# Mutating an antibody Fv against a GNAT family acetyltransferase

The target is an acetyltransferase (GNAT) family protein from Actinomadura madurae.

Target sequence: MSPASPHFCFVADADGGPVGFVTGMVGPIGLFENRAGRIEDLFVLPAHRRRGLATELVDAAVAELGRRGVVVYNVEVPHDWRAGLAFWRRRRHWKQDAVVFSRYD

Starting heavy (HC) and light (LC) chains, each numbered sequentially: VH: QVQLVQSGAEVKKPGSSVKVSCKASGGTSDNYILSWVRQAPGQGLEWMGRILVSKDLTNYAQKFQGRVTITADKSTSTAYMELSSLRSEDTAVYYCARQDLSDKRVYELPMIVVWGQGTAVTVSS VL: DIQMTQSPSSLSASVGDRVTITCRASQSVHVFLSWYQQKPGKAPKLLIYAASTLQSGVPSRFSGSGSGTDFTLTITSLQPEDFATYYCQQYFTKVYTFGQGTKVEIK

Predicted structure:
């Protein structure tokens, strides 16, 4: 049996077909070593949006990160993704904490 | 835990039909997908269709639409694939494959796919 | 139906080599892609699902990446038991599709 993966994936299903997902991981982020959690991807098919699936997926991911004992929960939201920013800004326990600058070579 | 045992090898003539069975043991739920996949000698895997057993919902690959029928009998935990109007190019090993689903709308499971042992079907004159 | 195209169709490599296999979908399948390994005379074995999630019991030298239309399976240090044919499969739609396969031969 392999060691537990630092990654996870939750799926929203409709009649045996995926309609949404969330991925995340536990890993070192700055001074938190392996006690930091990150939600990496969150997606719901357009036809299935506004039915609470994104909230259910995030709640599952947060619960899993909590079960893994993280002390900080992060998500990175692209600055030009308006719907994603609106979604995360509405969540009471999440605050915009930092800005990421990227360099591509 | 779930094991899939398929019916035995078959030799068929062109124009006839074949019905292959796939019996499950060890399962506790009817909330699963059962797919049929074939593989001609020396060739790749070819997905044929599936059934969502709990809802009796089927989906077929376009290539087999009209020739394949997938059914399931919950009382015997057995699924069936029937392929009609057989031709020599239908000679292949036919596999069943099972993927269990959760009753929850959102879930995390290890994706577990169980395969049957395969059923050789030979179509010859 | 969504077409899945693998590259290369076959390759030869030595034990210890890094092997990369690609899979391209004719339309986005998001992360709903799996990788299978098949040895002669055996049923396929699931290696990776959700594009990058390793199935339990699969060695860590296997990894998957990608989303949308372009996906990669990597074996970081090829072992003798890795001689096999590898298939990608999309399961975004309810009509699943396999790639044509990539045969990996050990030199």
């Amino acid at each position: 049996m392999s060691p537990a993966s630092p990654h996870f994936c939750f799926v929203a299903d409709a009649d045996g077909g995926p309609v949404g997902f969330v991925t995340g991981m536990v890993g070192p982020i700055g001074l938190f070593e392996n006690r930091a959690g990150r939600i990496e991807d969150l997606f719901v098919l357009p036809a299935h949006r506004r039915r609470g699936l994104a909230t259910e997926l995030v709640d599952a991911a947060v619960a899993e990160l909590g079960r893994r004992g993280v002390v900080v929960y992060n998500v990175e939201v692209p600055h030009d993704w308006r719907a994603g920013l609106a979604f995360w800004r509405r969540r009471r326990h999440w605050k915009q904490d930092a800005v990421v600058f990227s360099r591509y070579d | 835990q779930v094991q899939l045992v398929q019916s035995g090898a078959e030799v068929k003539k062109p124009g006839s039909s074949v019905k292959v069975s796939c019996k499950a043991s060890g399962g506790t739920s009817d909330n699963y997908i059962l797919s049929w996949v074939r593989q001609a000698p020396g060739q790749g895997l070819e997905w044929m269709g599936r059934i969502l057993v709990s809802k009796d919902l089927t989906n077929y690959a376009q290539k087999f639409q009209g020739r394949v029928t997938i059914t399931a009998d919950k009382s015997t935990s057995t699924a069936y694939m029937e392929l009609s109007s057989l031709r020599s190019e239908d000679t292949a090993v036919y596999y069943c494959a099972r993927q269990d689903l959760s009753d929850k709308r959102v879930y995390e499971l290890p994706m577990i796919v169980v395969w049957g042992q395969g059923t050789a079907v030979t179509v010859s004159s | 139906d969504i077409q899945m195209t693998q590259s290369p169709s076959s390759l030869s490599a030595s034990v210890g080599d890094r092997v990369t296999i690609t899979c391209r979908a004719s339309q986005s399948v998001h992360v709903f892609l799996s990788w299978y390994q098949q040895k002669p005379g055996k049923a396929p074995k699931l290696l990776i699902y959700a594009a990058s999630t390793l199935q339990s019991g699969v060695p860590s030298r296997f990894s998957g990446s990608g989303s949308g239309t372009d996906f990669t399976l990597t074996i970081t240090s090829l072992q003798p038991e890795d001689f096999a044919t590898y298939y990608c499969q999309q399961y975004f739609t309810k009509v699943y599709t396999f790639g044509q396969g990539t045969k990996v031969e050990i030199k």

All structures and effects described here are computed predictions for the binding interface, not measurements.

(1) The first mutant changes HC methionine 111 to arginine, LC threonine 53 to isoleucine and LC phenylalanine 92 to glycine. Only Phe92 reaches the target, grazing its Pro18. Predicted affinity increases, and this becomes the working design. LC Ile53 packs against target His7, Phe8 and Cys9, while HC Arg111 and LC Gly92 contribute little contact. A larger nonpolar side chain covering this strand is the likeliest explanation, although the mutations are not tested separately.

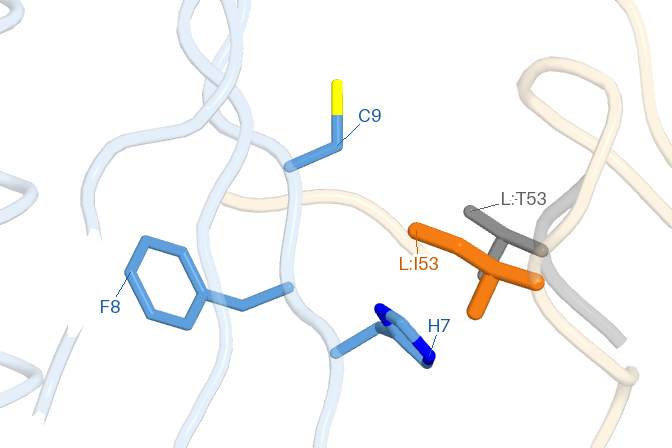
LC threonine 53 to isoleucine beside target His7, Phe8 and Cys9, with the old side chain gray, the new one orange and target residues blue. Dashes in these pictures mark polar contacts in a single prediction; the text counts only contacts that most of the models share.

(2) HC glutamate 108 to leucine is paired with LC serine 52 to lysine. Glu108 lies against target Phe10, near the like charge of Glu64, and Ser52 has no lasting contact. The mutant is predicted to bind better, and both mutations are kept. HC Leu108 stays on Phe10 without the charge, while LC Lys52 packs on target His7 and forms a salt bridge with Glu40. The new ion pair plausibly helps, but its share is not isolated.

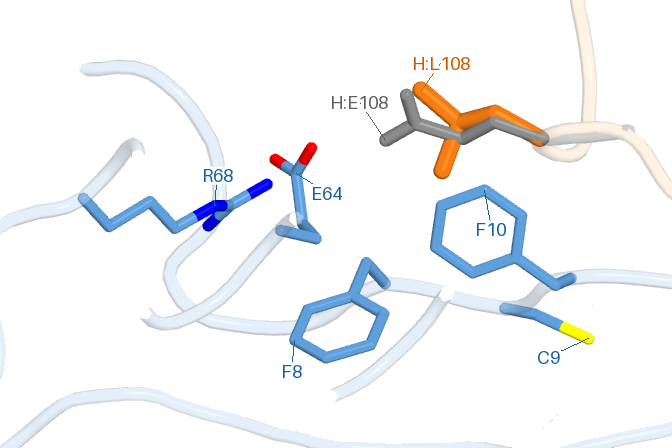
HC glutamate 108 to leucine, with target Phe8, Cys9, Phe10, Glu64 and Arg68.

(3) Next come HC tyrosine 107 to leucine and LC glycine 92 to aspartate. Tyr107 pairs its backbone with target Val11, packs on Val11 and Asp13, and hydrogen-bonds to Asp13; Gly92 just brushes target Pro18. Predicted affinity decreases sharply, so the working design stands. HC Leu107 retains only the backbone bond, and LC Asp92 gains nothing. Losing a side chain that offers both a broad ring and a hydrogen-bond donor probably matters.

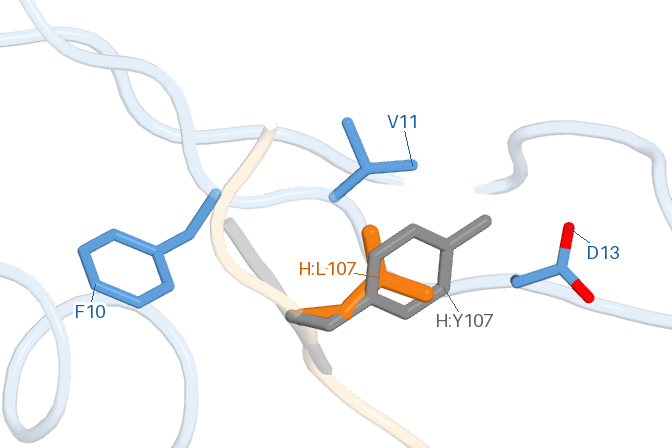
HC tyrosine 107 to leucine, with target Phe10, Val11 and Asp13.

(4) This mutant carries HC aspartate 30 to serine and HC glutamine 99 to arginine, at positions with no stable target contact. It is predicted to bind better and becomes the working design. HC Arg99 only grazes target Gly16, and Ser30 remains uninvolved, so direct contacts do not explain the gain. Both mutations make the antibody more positive, which might suit the target's nearby Asp13 and Asp15.

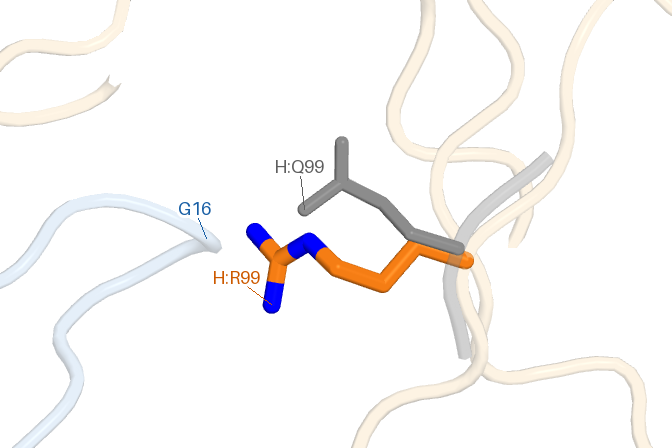
HC glutamine 99 to arginine, with target Gly16.

(5) HC valine 106 to phenylalanine accompanies LC isoleucine 53 to asparagine. Val106 sits between a target strand (Phe10, Ala12) and helix (Glu56, Leu57), while Ile53 covers target His7, Phe8 and Cys9. A large decrease in predicted affinity follows, and neither mutation is kept. HC Phe106 touches only the helix, and neighboring Arg105 loses its backbone bond to target Asp13 and its packing on Leu53 and Glu56. LC Asn53 reaches only His7. The ring seems too bulky for its niche, though lost LC packing may also count.

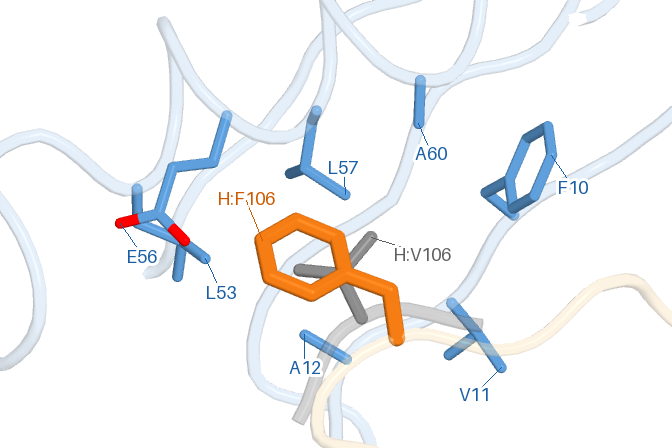
HC valine 106 to phenylalanine, with target Phe10, Ala12, Leu53, Glu56 and Leu57.

(6) HC leucine 52 to arginine is combined with HC tyrosine 107 to leucine. Leu52 rests on target Asp15, and Tyr107 engages Val11 and Asp13. The mutant is predicted to bind far worse and is set aside. HC Arg52 adds a salt bridge to target Asp13 and packing on Gly16, while Leu107 holds Val11 but loses Asp13. The new ion pair apparently cannot replace the tyrosine, whose removal is shared with mutant 3.

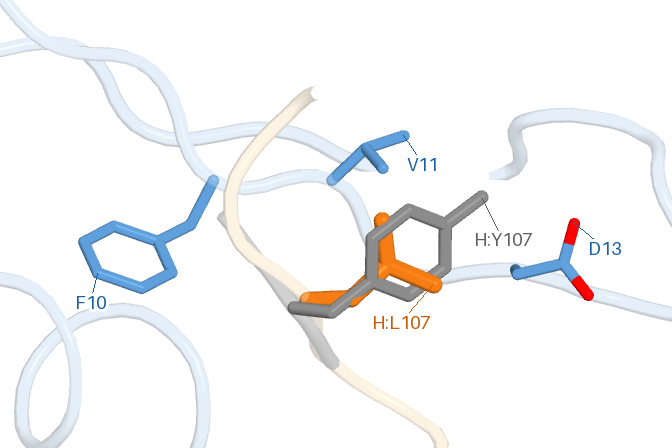
HC tyrosine 107 to leucine, with target Phe10, Val11 and Asp13.

(7) Here the mutations are HC arginine 50 to phenylalanine and HC tyrosine 107 to lysine. Arg50 hydrogen-bonds to the target backbone at Asp15 and Gly16, near Tyr107's site on Val11 and Asp13. Predicted affinity decreases greatly, and the working design is retained. HC Phe50 packs on Gly16 but cannot donate those bonds; Lys107 bridges to Asp13 but gives up the ring's packing. HC Arg105 also loses its backbone bond to Asp13. New polar contacts from LC Lys94 and Tyr96 to the target's Asp15–Gly16 turn appear insufficient to compensate.

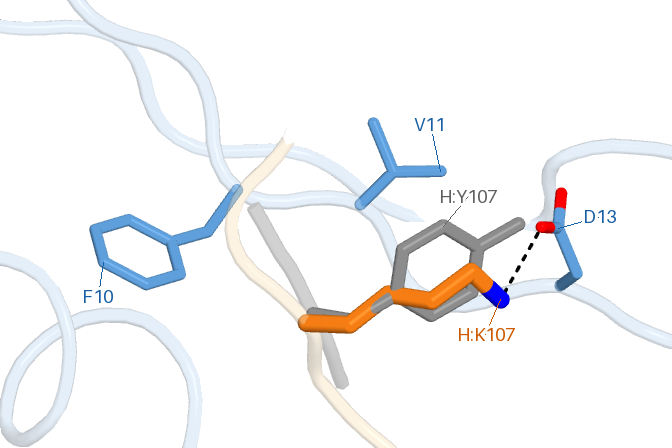
HC tyrosine 107 to lysine, with target Phe10, Val11 and Asp13.

(8) HC lysine 55 to aspartate joins LC phenylalanine 32 to tyrosine. Lys55 forms a salt bridge with target Asp15, and Phe32 packs among target Val11, Pro18 and Phe21. This pair is predicted to bind much worse and is dropped. No reliable binding pose emerges, so the new contacts are unknown. Charge reversal beside Asp15 could be repulsive, and a hydroxyl could be awkward in the nonpolar patch.

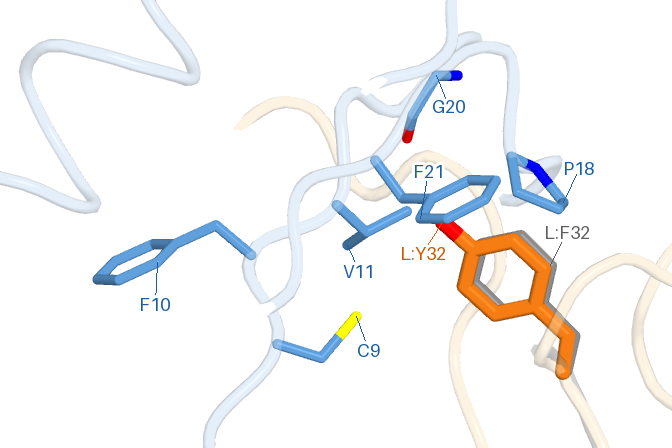
LC phenylalanine 32 to tyrosine, laid onto the earlier design's pose, with target Val11, Pro18 and Phe21.

(9) The next mutant has HC leucine 52 to phenylalanine and LC tyrosine 91 to arginine. Leu52 contacts target Asp15, whereas Tyr91 skims Pro18. Predicted affinity is essentially unchanged, and the working design stays. HC Phe52 extends its packing to target Gly16, and LC Arg91 remains marginal. Both positions seem to tolerate quite different side chains.

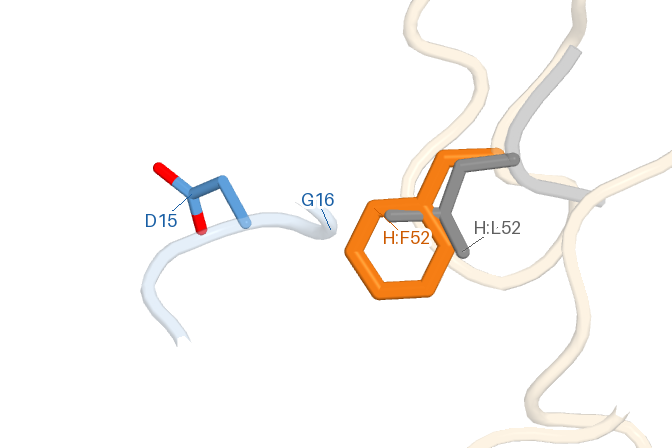
HC leucine 52 to phenylalanine, with target Asp15 and Gly16.

(10) HC arginine 105 to leucine, HC tyrosine 107 to proline and LC tyrosine 91 to histidine are made together. Arg105 hydrogen-bonds to the target backbone at Asp13 and Arg51, packs on Leu53 and Glu56, and forms a salt bridge with Glu56. Tyr107 holds target Val11 and Asp13, and Tyr91 grazes Pro18. Predicted affinity decreases steeply, and all three are discarded. HC Leu105 merely packs on Glu56, Pro107 keeps only its backbone bond to Val11, and LC His91 stays peripheral. LC Ile53 also slips off target Cys9. Stripping so much from the third HC binding loop is the probable cause.

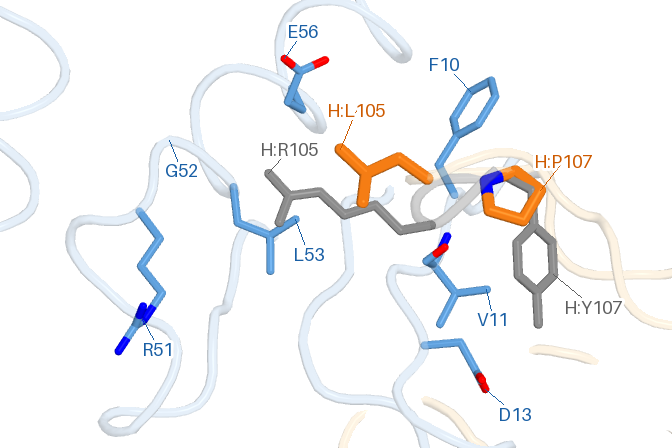
HC arginine 105 to leucine and tyrosine 107 to proline, with target Val11, Asp13, Arg51, Leu53 and Glu56.

(11) HC arginine 99 to leucine is tested with HC valine 106 to tyrosine. Arg99 brushes target Gly16, and Val106 fits against Phe10, Ala12, Glu56 and Leu57. The result is predicted to bind far worse and is not carried forward. HC Leu99 has no lasting contact, while Tyr106 trades target Phe10 for Ala60. HC Leu108 picks up target Phe8, but Arg105 loses its Asp13 backbone bond and Leu53 packing. The echo of mutant 5 suggests that a ring at 106 displaces its neighbor.

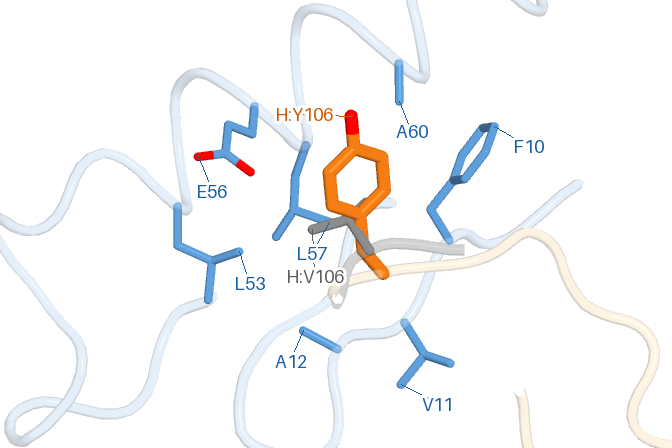
HC valine 106 to tyrosine, with target Phe10, Ala12, Glu56, Leu57 and Ala60.

(12) Three adjacent HC residues change: leucine 108 to glutamate, leucine 109 to aspartate and proline 110 to asparagine. Leu108 packs on target Phe10; Leu109 pairs its backbone with Cys9 and packs on Cys9 and Val11; Pro110 has no stable contact. Predicted affinity barely moves, leaving the working design in place. HC Glu108 again lies on Phe10 near target Glu64, Asp109 holds Cys9 but loses Val11, and Asn110 stays uninvolved. HC Val106 also loses Phe10. The surviving backbone pairing may matter more here than the side chains, and the result hints that LC Lys52 drove the gain in mutant 2.

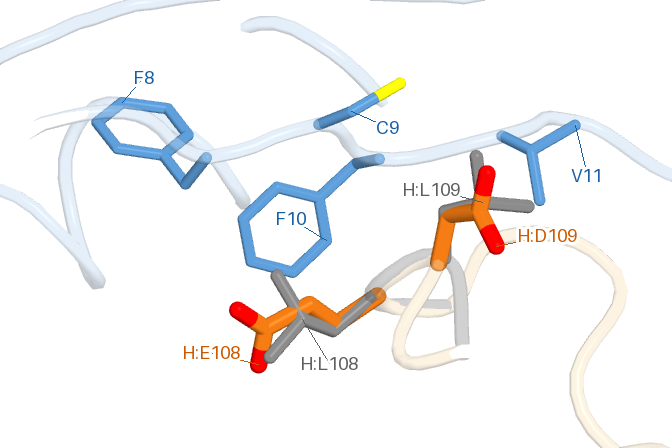
HC leucine 108 to glutamate and leucine 109 to aspartate, with target Phe8, Cys9, Phe10 and Val11.

(13) This mutant combines HC lysine 55 to proline, HC leucine 108 to arginine and LC glycine 92 to aspartate. The original residues respectively bridge to target Asp15, pack on Phe10 and graze Pro18. Predicted affinity decreases, and the mutations are left behind. HC Pro55 loses hold of the target, though Leu52 gains packing on Gly16. HC Arg108 stays on Phe10 and bridges to target Glu64, but approaches the positive Arg67 and Arg68. LC Asp92 remains marginal. The lost Asp15 salt bridge and the new repulsion are both plausible causes.

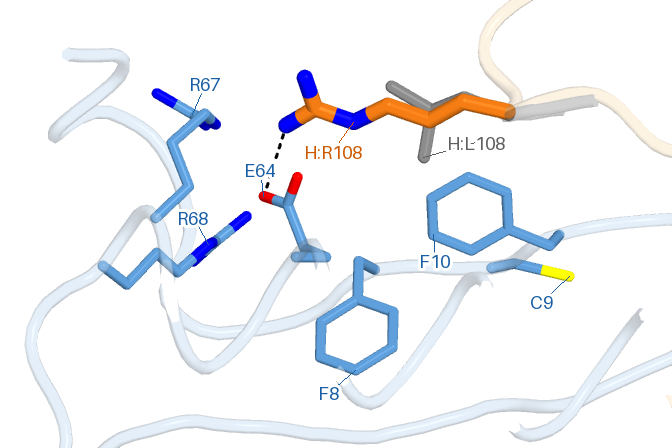
HC leucine 108 to arginine, with target Phe10, Glu64, Arg67 and Arg68.

(14) HC leucine 52 to asparagine comes with HC valine 106 to glutamate. Leu52 lies on target Asp15, and Val106 occupies the niche lined by Phe10, Ala12, Glu56 and Leu57. The mutant is predicted to bind much worse and is not adopted. Its pose is too uncertain to assign contacts. Burying a carboxylate in a largely nonpolar site beside target Glu56 is the likelier problem, since HC position 52 accepts phenylalanine.

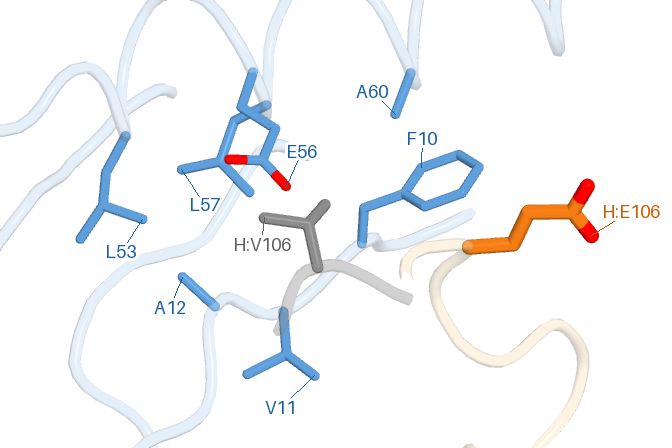
HC valine 106 to glutamate, laid onto the earlier design's pose, with target Phe10, Ala12, Glu56 and Leu57.

(15) HC isoleucine 33 to asparagine is made alongside LC phenylalanine 32 to tryptophan and LC glycine 92 to tyrosine. Ile33 and Gly92 lightly touch target Gly16 and Pro18, respectively, while Phe32 packs on Val11, Pro18 and Phe21. Predicted affinity decreases substantially, so the working design holds. HC Asn33 hydrogen-bonds to the Gly16 backbone, LC Trp32 adds target Gly20, and LC Tyr92 reaches target Leu45. However, HC Arg50 loses Gly16 and LC His30 loses Phe21. The new contacts seem to come at the expense of more useful ones.

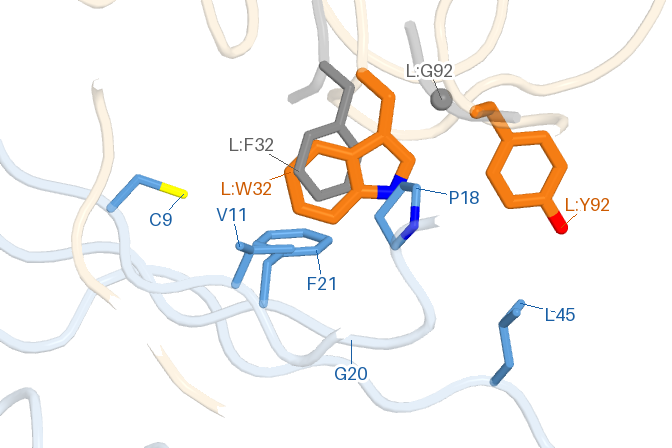
LC phenylalanine 32 to tryptophan and glycine 92 to tyrosine, with target Val11, Pro18, Gly20, Phe21 and Leu45.

(16) HC leucine 52 to glutamine is paired with LC leucine 54 to arginine. Leu52 packs on target Asp15, and Leu54 skims Ser5. The mutant is predicted to bind about equally well and is not taken up. HC Gln52 keeps Asp15 and hydrogen-bonds to the Gly16 backbone. LC Arg54 and Lys94 bond to the target backbone at Pro3 and Asp15, respectively, while HC Arg50 loses its Gly16 packing. Such bonds may gain little if they merely replace bonds to water.

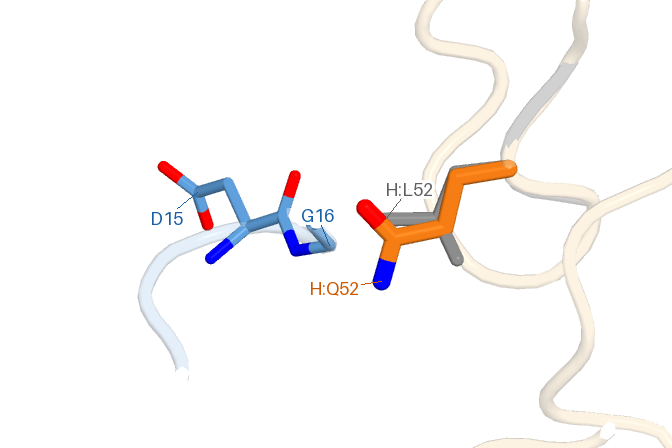
HC leucine 52 to glutamine, with target Asp15 and Gly16.

The best design is mutant 4, which has a confidently modelled interface and is predicted to bind far better than the starting antibody. It carries HC Ser30, Arg99, Leu108 and Arg111, with LC Lys52, Ile53 and Gly92.

Final sequences: VH: QVQLVQSGAEVKKPGSSVKVSCKASGGTSSNYILSWVRQAPGQGLEWMGRILVSKDLTNYAQKFQGRVTITADKSTSTAYMELSSLRSEDTAVYYCARRDLSDKRVYLLPRIVVWGQGTAVTVSS VL: DIQMTQSPSSLSASVGDRVTITCRASQSVHVFLSWYQQKPGKAPKLLIYAAKILQSGVPSRFSGSGSGTDFTLTITSLQPEDFATYYCQQYGTKVYTFGQGTKVEIK

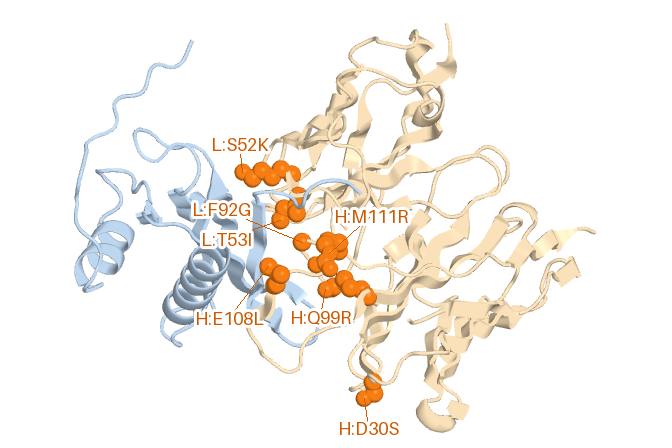
The whole final complex, with the target pale blue, the antibody pale orange and side chains that differ from the start as orange spheres.

For this target, the predictions favor an HC loop whose backbone pairs with the target strand at Cys9, Val11 and Asp13. Its key side chains appear to be HC Arg105 against target Glu56, a compact nonpolar HC Val106 between strand and helix, and HC Tyr107 over target Val11 and Asp13. Around it, they favor positive hydrogen-bond donors, HC Arg50 and Lys55, at the target's Asp15–Gly16 turn. On the LC side, they favor Phe32 on target Val11, Pro18 and Phe21, nonpolar Ile53 along target His7 to Cys9, and positive Lys52 near target Glu40.

HC positions 52 and 109 and LC position 91 look permissive, and HC 108 accepts leucine or glutamate. The predictions argue against rings or negative charge at HC 106, replacing HC Tyr107, removing the charge at HC 55, and adding bulk at LC 32 and 92 together. Because every mutant combines mutations, these preferences for individual positions remain inferences.